Student: The target is a DUF3859 domain-containing protein from Persicobacter, possibly just one domain of it. Its site spans several strands and neighbouring loops. The binder is a nanobody, numbered sequentially rather than by an antibody scheme.

Target: MARKKKTAEVQMINYGEYEKWDREQLSLPDFKKLTDRVPAELDREFGYVLKISKGKGKRITFRIEHPGVKDEAGRVRPPFTGEVPINKNEYLFYLGDSVFGPTIEDKIGPWRMVTYIDGEQVADKTIYVDPV

Starting nanobody: EVKLVESGGGLVQPGGSLRLSCAASGSIFSFFFMGWYRQTPGKQRDLVADIKSSGRTSYGDSVKGRFTISRDNTKNTVYLQMNSLKPEDTAVYYCYGRFFSSDRYWGQGTQVTVSS

Predicted starting complex, target first:
């Protein structure tokens, strides 16, 4: 008897600025401020948290369209991408990045953060890193 | 099932070098963080180095300048090049990974012994 296929349910819990993610903490980074803008200061953490229900066995893919982050040779990197399995039916997913070195200037601008589940877009949020 | 598998540990003389690797078996999924902690008996596990999926690195103070972390996202593998090794680097080295969620994964550990 085939089990009925469930559709994943997605809720954006919060978005904006987060505290730096401590590697030792058991939870996602602590939410700091609801905003679509953060200042271009080292280690400012930003993104969003999705609550995904009924998604076990499905696959998240994501894309971060950064404002022109460069590699060590001075070339603009492609958008950051990745793939993450959903391993439980109540799943919290954090998609984010930070203002990082060695050069802050190439982090200034729009950071468009897009999430898909099994190829279907479920989130699309832009966070702006503003010059100080 | 995702598993982290370390290799490259062993015995080396002071001033020597070792290269550790850690591969995620079972998928090519991306980790937000991958890295290395180390632990000596009776002490807390200390951060050695980690690297974000974006390439940003962090190092513990005692290894900065001597150790280099790198990452191959196509192989879902992280490497630790350990140079100028000292007896105080003797420890079990654990691979660590975290997805874009609260899920955390640890390897079984690999022994590094720096001794004359």
């Amino acid at each position: 008897m085939a089990r009925k296929k469930k559709t994943a349910e997605v809720q954006m819990i919060n978005y904006g600025e987060y505290e730096k993610w401590d590697r030792e903490q058991l939870s996602l980074p602590d939410f700091k401020k609801l905003t679509d803008r953060v200042p271009a200061e080292l280690d400012r953490e930003f993104g969003y948290v999705l609550k995904i229900s009924k998604g076990k066995g499905k696959r998240i893919t994501f894309r971060i369209e950064h404002p022109g982050v460069k590699d060590e040779a001075g070339r603009v990197r492609p958008p950051f991408t990745g793939e993450v399995p959903i391993n439980k039916n109540e799943y919290l997913f954090y998609l984010g990045d930070s203002v990082f070195g060695p050069t802050i200037e190439d982090k200034i601008g729009p950071w468009r953060m897009v999430t898909y589940i099994d190829g279907e877009q479920v989130a699309d949020k832009t966070i702006y890193v503003d010059p100080v | 099932e995702v598993k982290l598998v370390e290799s490259g540990g062993g015995l080396v003389q002071p001033g020597g070098s070792l290269r550790l690797s850690c591969a995620a078996s079972g998928s090519i999924f991306s980790f937000f963080f991958m890295g290395w902690y180390r632990q000596t008996p009776g002490k807390q596990r200390d951060l050695v180095a980690d690297i974000k999926s974006s390439g940003r690195t962090s190092y513990g103070d005692s290894v900065k300048g001597r150790f280099t972390i790198s990452r191959d996202n196509t192989k879902n593998t992280v490497y630790l090049q350990m140079n100028s090794l000292k007896p105080e680097d003797t420890a079990v080295y654990y691979c660590y990974g975290r997805f874009f969620s609260s899920d955390r994964y640890w390897g079984q550990g690999t022994q590094v012994t720096v001794s004359s």

How should I read the results?

Tutor: Every structure and outcome here is a computed prediction, untested by experiment.

Student: Is S101E, in CDR3, good or bad for binding?

Tutor: Bad, by prediction. Binder Ser101 rests against target Tyr91 and hydrogen-bonds to it. With glutamate, the nanobody cannot be placed reliably, so a poor fit for the longer, charged side chain is only an inference. Serine stays.

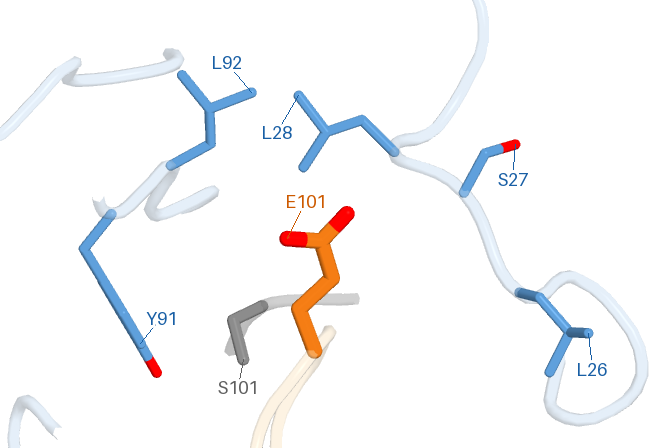
S101E near target Leu26, Leu28 and Tyr91, with the old side chain gray, the new one orange and target residues blue. Each close-up shows one of several predicted models, with close polar atoms joined by dashes; the text follows the consensus of the predictions, so the two can differ.

Student: Which way does binding move with S30E, in CDR1?

Tutor: Downward in the prediction, so the edit is dropped. Binder Ser30 pairs backbone to backbone with target Glu83, while the variant has no dependable placement. Putting one glutamate beside another may cause repulsion.

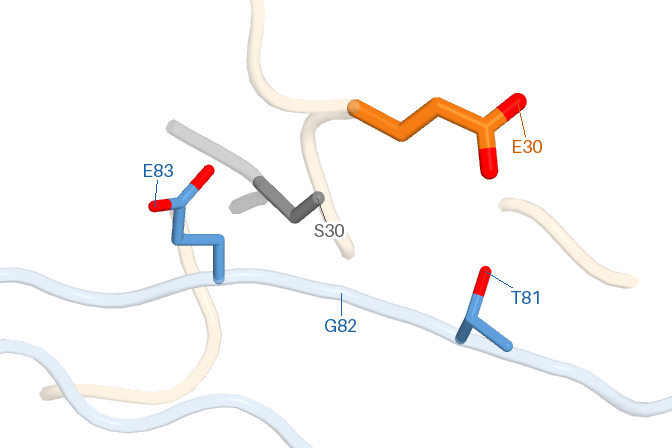
S30E with target Thr81, Gly82 and Glu83.

Student: True or false: F33Q, in CDR1, binds about as well as the starting design?

Tutor: False; it is predicted to bind worse. Binder Phe33 lies against target Trp21 and Arg23, whose flat groups suit an aromatic partner. Glutamine probably replaces that surface poorly, though its complex is too uncertain to inspect. Phenylalanine stays.

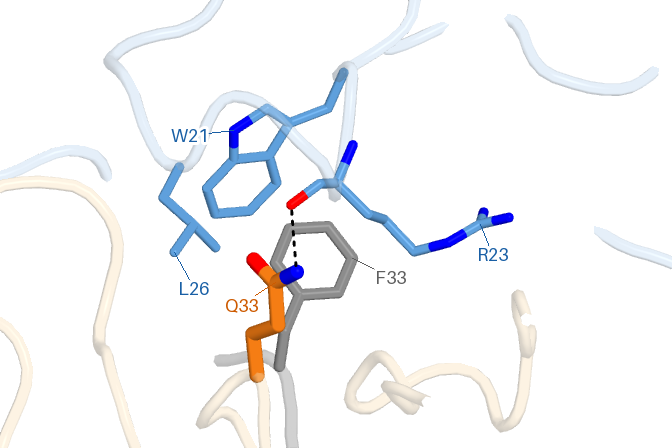
F33Q with target Trp21, Arg23 and Leu26.

Student: Is binding worse or better with F29Y, also in CDR1?

Tutor: Far better, as modelled, making this the best design so far. Binder Phe29 contacts target Arg59, Glu83, Val84 and Pro85, yet Tyr29 only grazes target Phe62 and Thr81. Elsewhere, binder Leu47 and Ser58 gain contacts with target Arg23, while binder Lys52 loses its salt bridge to target Glu45. The benefit may come from a resettled interface more than from the added hydroxyl.

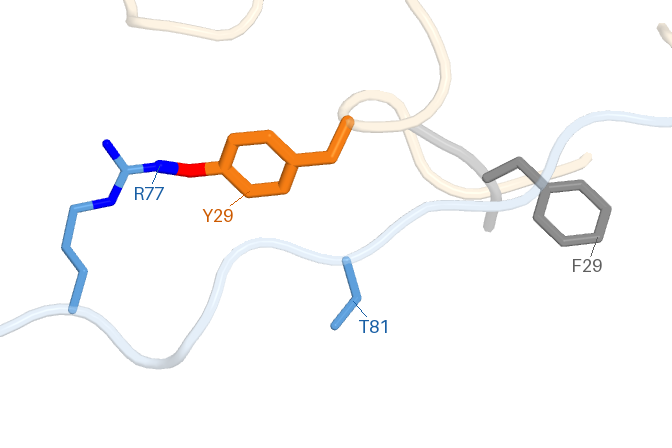
F29Y, with the old binder overlaid on the new pose, near target Arg77 and Thr81.

Student: On that background, is S53G in CDR2 good or bad?

Tutor: Bad; predicted binding is far worse, so serine stays. Binder Ser53 just brushes target Arg77, glycine makes no lasting contact, and binder Asp103 comes off target Tyr91. These small changes don't explain so large a drop.

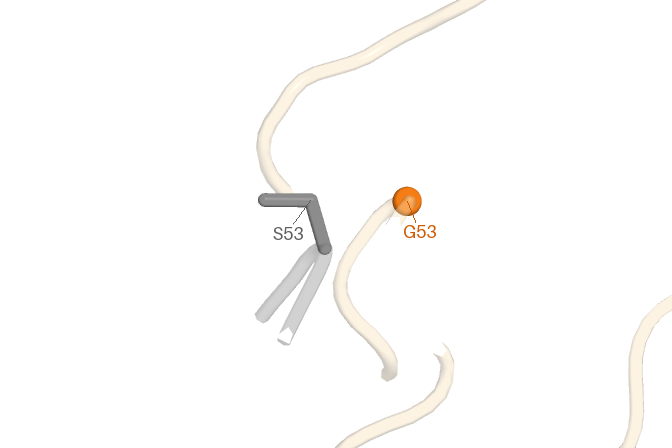
S53G, with no target residue close enough to draw.

Student: In which direction does S54Y, next door, take binding?

Tutor: Steeply downward, by prediction. Binder Ser54 sits against target Phe100, whereas tyrosine meets target Phe80, and binder Phe99 loses target Val84 and Pro85. The bulky ring may shift the nanobody. The edit is discarded.

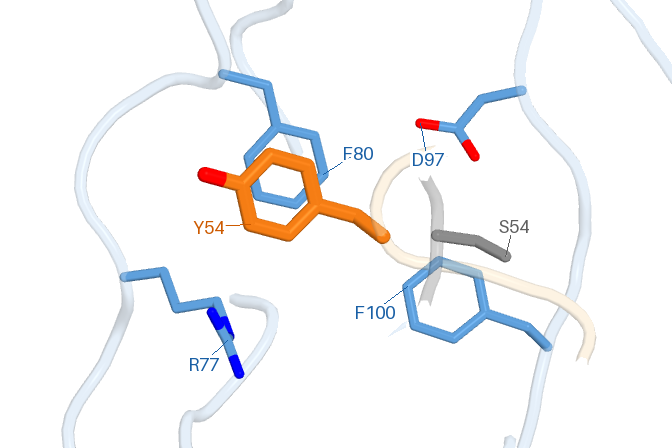
S54Y with target Arg77, Phe80, Asp97 and Phe100.

Student: Suppose I claim that F99S, in CDR3, binds about as well as the best design so far.

Tutor: False; it is expected to bind worse and is set aside. Binder Phe99 covers target Val84 and Pro85, while serine merely skims target Trp21. Binder Tyr29 picks up target Pro85, but that apparently doesn't repay the lost hydrophobic contact.

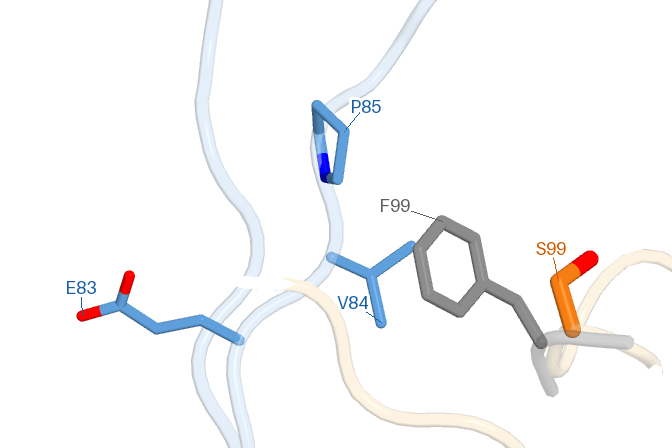
F99S with target Glu83, Val84 and Pro85.

Student: Worse or better with K52R/R98K/F99S?

Tutor: Far better in the prediction, and all three edits join F29Y. In CDR2, binder Lys52 hardly reaches target Glu45, whereas arginine forms a salt bridge with it, hydrogen-bonds to the target's Gly96 backbone and leans on its Asp97.

In CDR3, binder Lys98 keeps arginine's contacts with target Trp21 and the Gln25 backbone, adding hydrogen bonds to the target's Asp22 and Arg23 backbones. Its compact charged tip plausibly suits this loop's carbonyls. Binder Ser99 again gives up target Val84 and Pro85. F99S hurts alone, but no single edit can be credited for the gain.

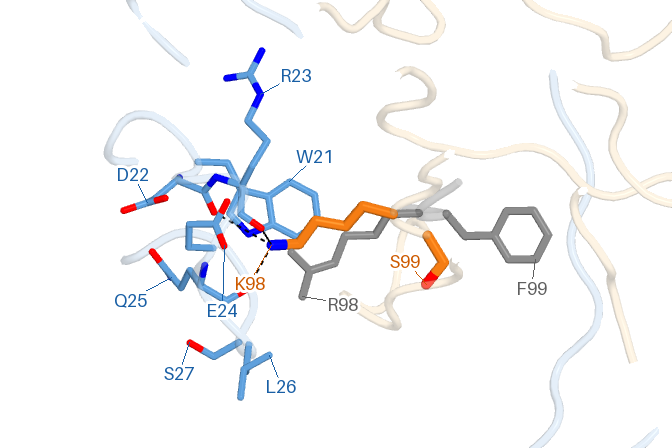
R98K and F99S with the target loop from Trp21 to Ser27.

Student: Good or bad for binding: S54G?

Tutor: Neither, as computed, so serine stays. Binder Ser54 touches target Phe80 and Phe100, and its backbone hydrogen-bonds to target Arg77. Glycine only grazes them, suggesting those contacts are dispensable here.

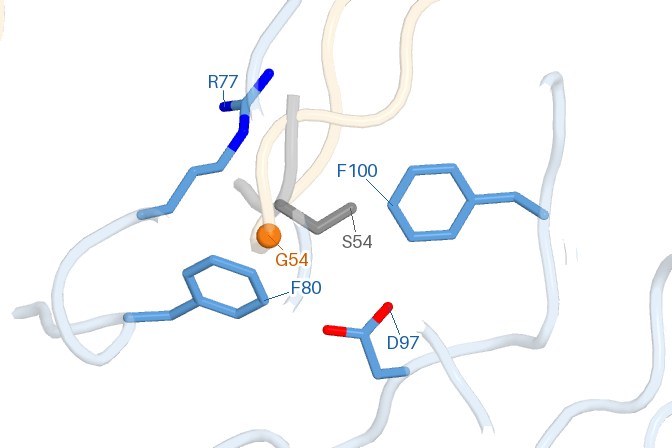
S54G with target Arg77, Phe80, Asp97 and Phe100.

Student: Which way does binding go with S30N/D50Y/K98Q, one edit in each CDR?

Tutor: Sharply downward in the prediction, and none is kept. Beforehand, binder Ser30 pairs with target Glu83, binder Asp50 forms a salt bridge with target Arg23, and binder Lys98 holds that loop's backbone. Afterward, no trustworthy arrangement emerges. Removing the charges may matter, but the edits' effects can't be separated.

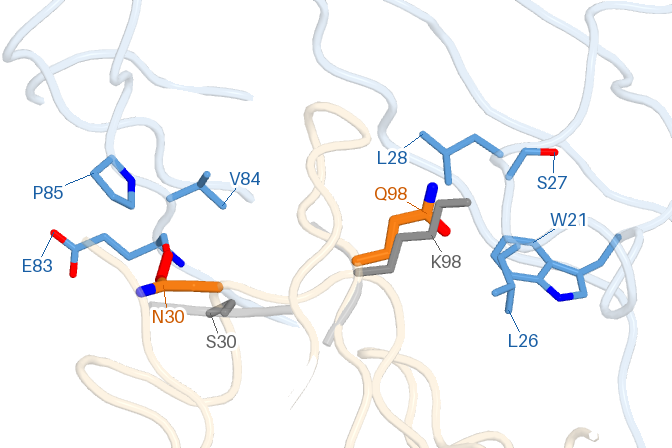
K98Q and S30N with target Trp21, Leu26, Glu83 and Pro85.

Student: True or false: R56Q, in CDR2, roughly matches the best design so far?

Tutor: True, predicted binding is about equal. Glutamine loses binder Arg56's salt bridge to target Asp43 but still hydrogen-bonds to target Ser98 and lies against target Phe100. The bridge therefore seems optional. With nothing gained, arginine stays.

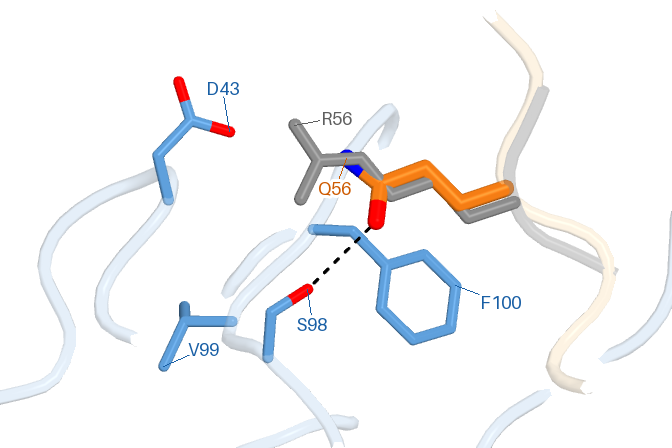
R56Q with target Asp43, Ser98 and Phe100.

Student: Does K98L make binding worse or better?

Tutor: Worse, as modelled, so lysine remains. Leucine trades target Trp21 and the backbone hydrogen bonds for contact with target Leu26, Ser27 and Leu28. Its side chain cannot donate hydrogen bonds, which this loop appears to reward.

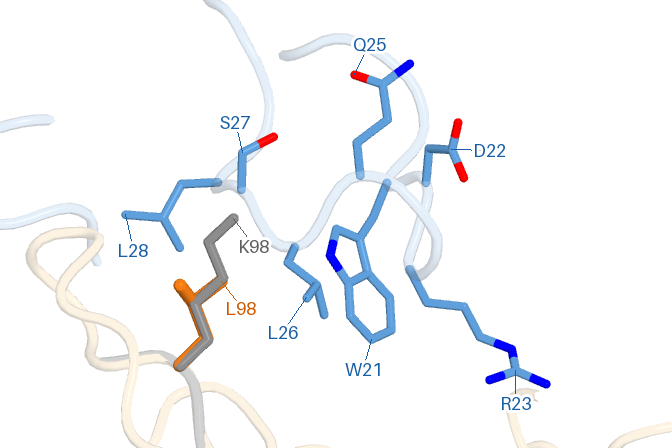
K98L with target Trp21, Asp22, Arg23, Gln25 and Leu28.

Student: Is S53G good or bad on the present background?

Tutor: Good, by prediction, and it is carried forward. Binder Ser53 brushes target Arg77, and glycine brushes target Phe80 and Asp97. Binder Ser54 switches its backbone hydrogen bond from target Arg77 to Asp97, while binder Leu47 and Asp50 settle against target Arg23. Glycine's flexibility may help only once K52R/R98K/F99S is present, since the same edit does far worse without that trio.

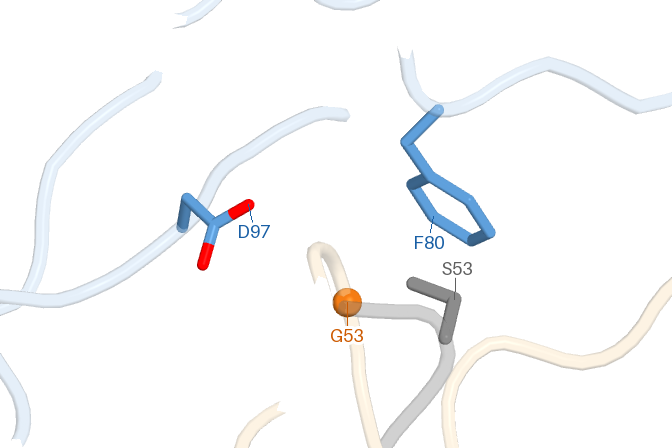
S53G with target Phe80 and Asp97.

Student: What direction does binding take with D103A, in CDR3?

Tutor: A long way downward, as computed, so aspartate stays. Binder Asp103 scarcely meets target Lys88, and alanine has no stable contact. Binder Ser54 also loses its backbone bond to target Asp97. Charge attraction or loop shape could matter, but the local contacts don't account for the size of the loss.

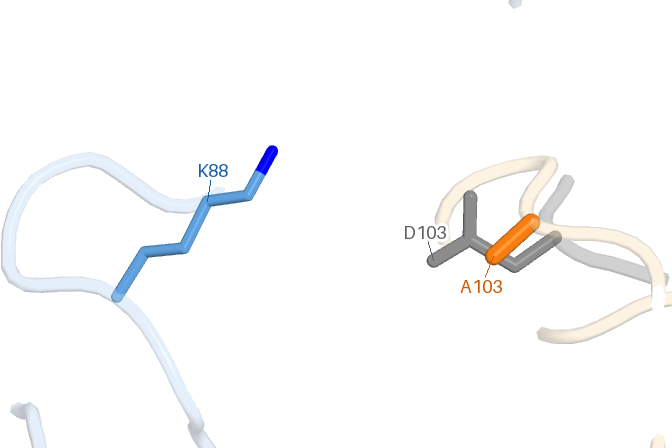
D103A with target Lys88.

Student: My claim is that Y29N/F33N/Y96D and the best design so far bind about equally. True or false?

Tutor: False; the variant is predicted to bind far worse. Binder Tyr29 by now covers target Val84 and Pro85, whereas asparagine only skims target Glu83. Binder Asn33 keeps target Trp21 but loses Arg23. In CDR3, binder Asp96 forms a salt bridge with that arginine, which Tyr96 hardly touches. Removing the aromatic rings may outweigh the new bridge, though no edit is isolated. None is kept.

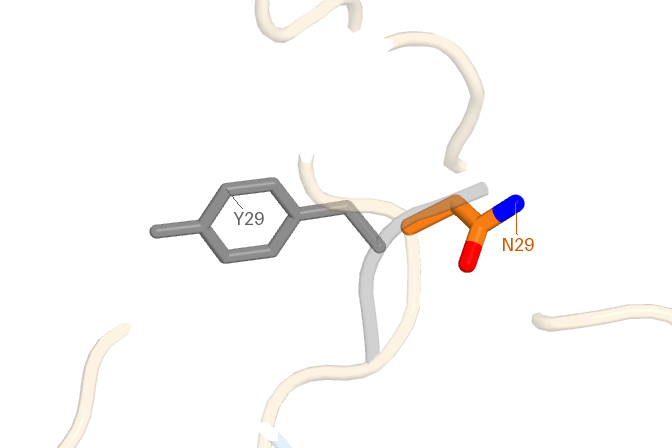
Y29N, with the old binder overlaid on the new pose and no target residue close enough to draw.

Student: Which design is best overall?

Tutor: F29Y/K52R/S53G/R98K/F99S, with a confidently modelled interface and far better predicted binding than the start.

Its sequence: EVKLVESGGGLVQPGGSLRLSCAASGSIYSFFFMGWYRQTPGKQRDLVADIRGSGRTSYGDSVKGRFTISRDNTKNTVYLQMNSLKPEDTAVYYCYGKSFSSDRYWGQGTQVTVSS

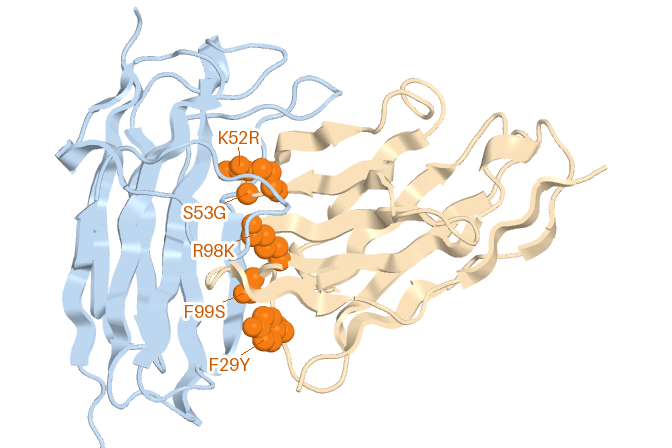
The final complex, with the target pale blue, the binder pale orange and side chains that differ from the start as orange spheres.

Student: What does this target want from a binder?

Tutor: Along the target strand around Glu83, the predictions favor tyrosine at binder position 29 and a small serine at 30, pairing through its backbone. Binder Phe100, never edited, pairs similarly with target Tyr94 and sets its ring among hydrophobic residues. At the target's Trp21 to Gln25 loop, they favor a binder with an aromatic at 33, aspartate at 50 and lysine at 98, although Asp50 is never edited alone.

In CDR2, they favor binder Arg52 facing target Glu45, glycine at 53 only alongside the other retained edits, a small residue at 54, and arginine or glutamine at 56. They favor keeping binder Ser101 and Asp103, and avoiding glutamate at 30 or 101, tyrosine at 54, leucine at 98 and polar amides in place of Phe33.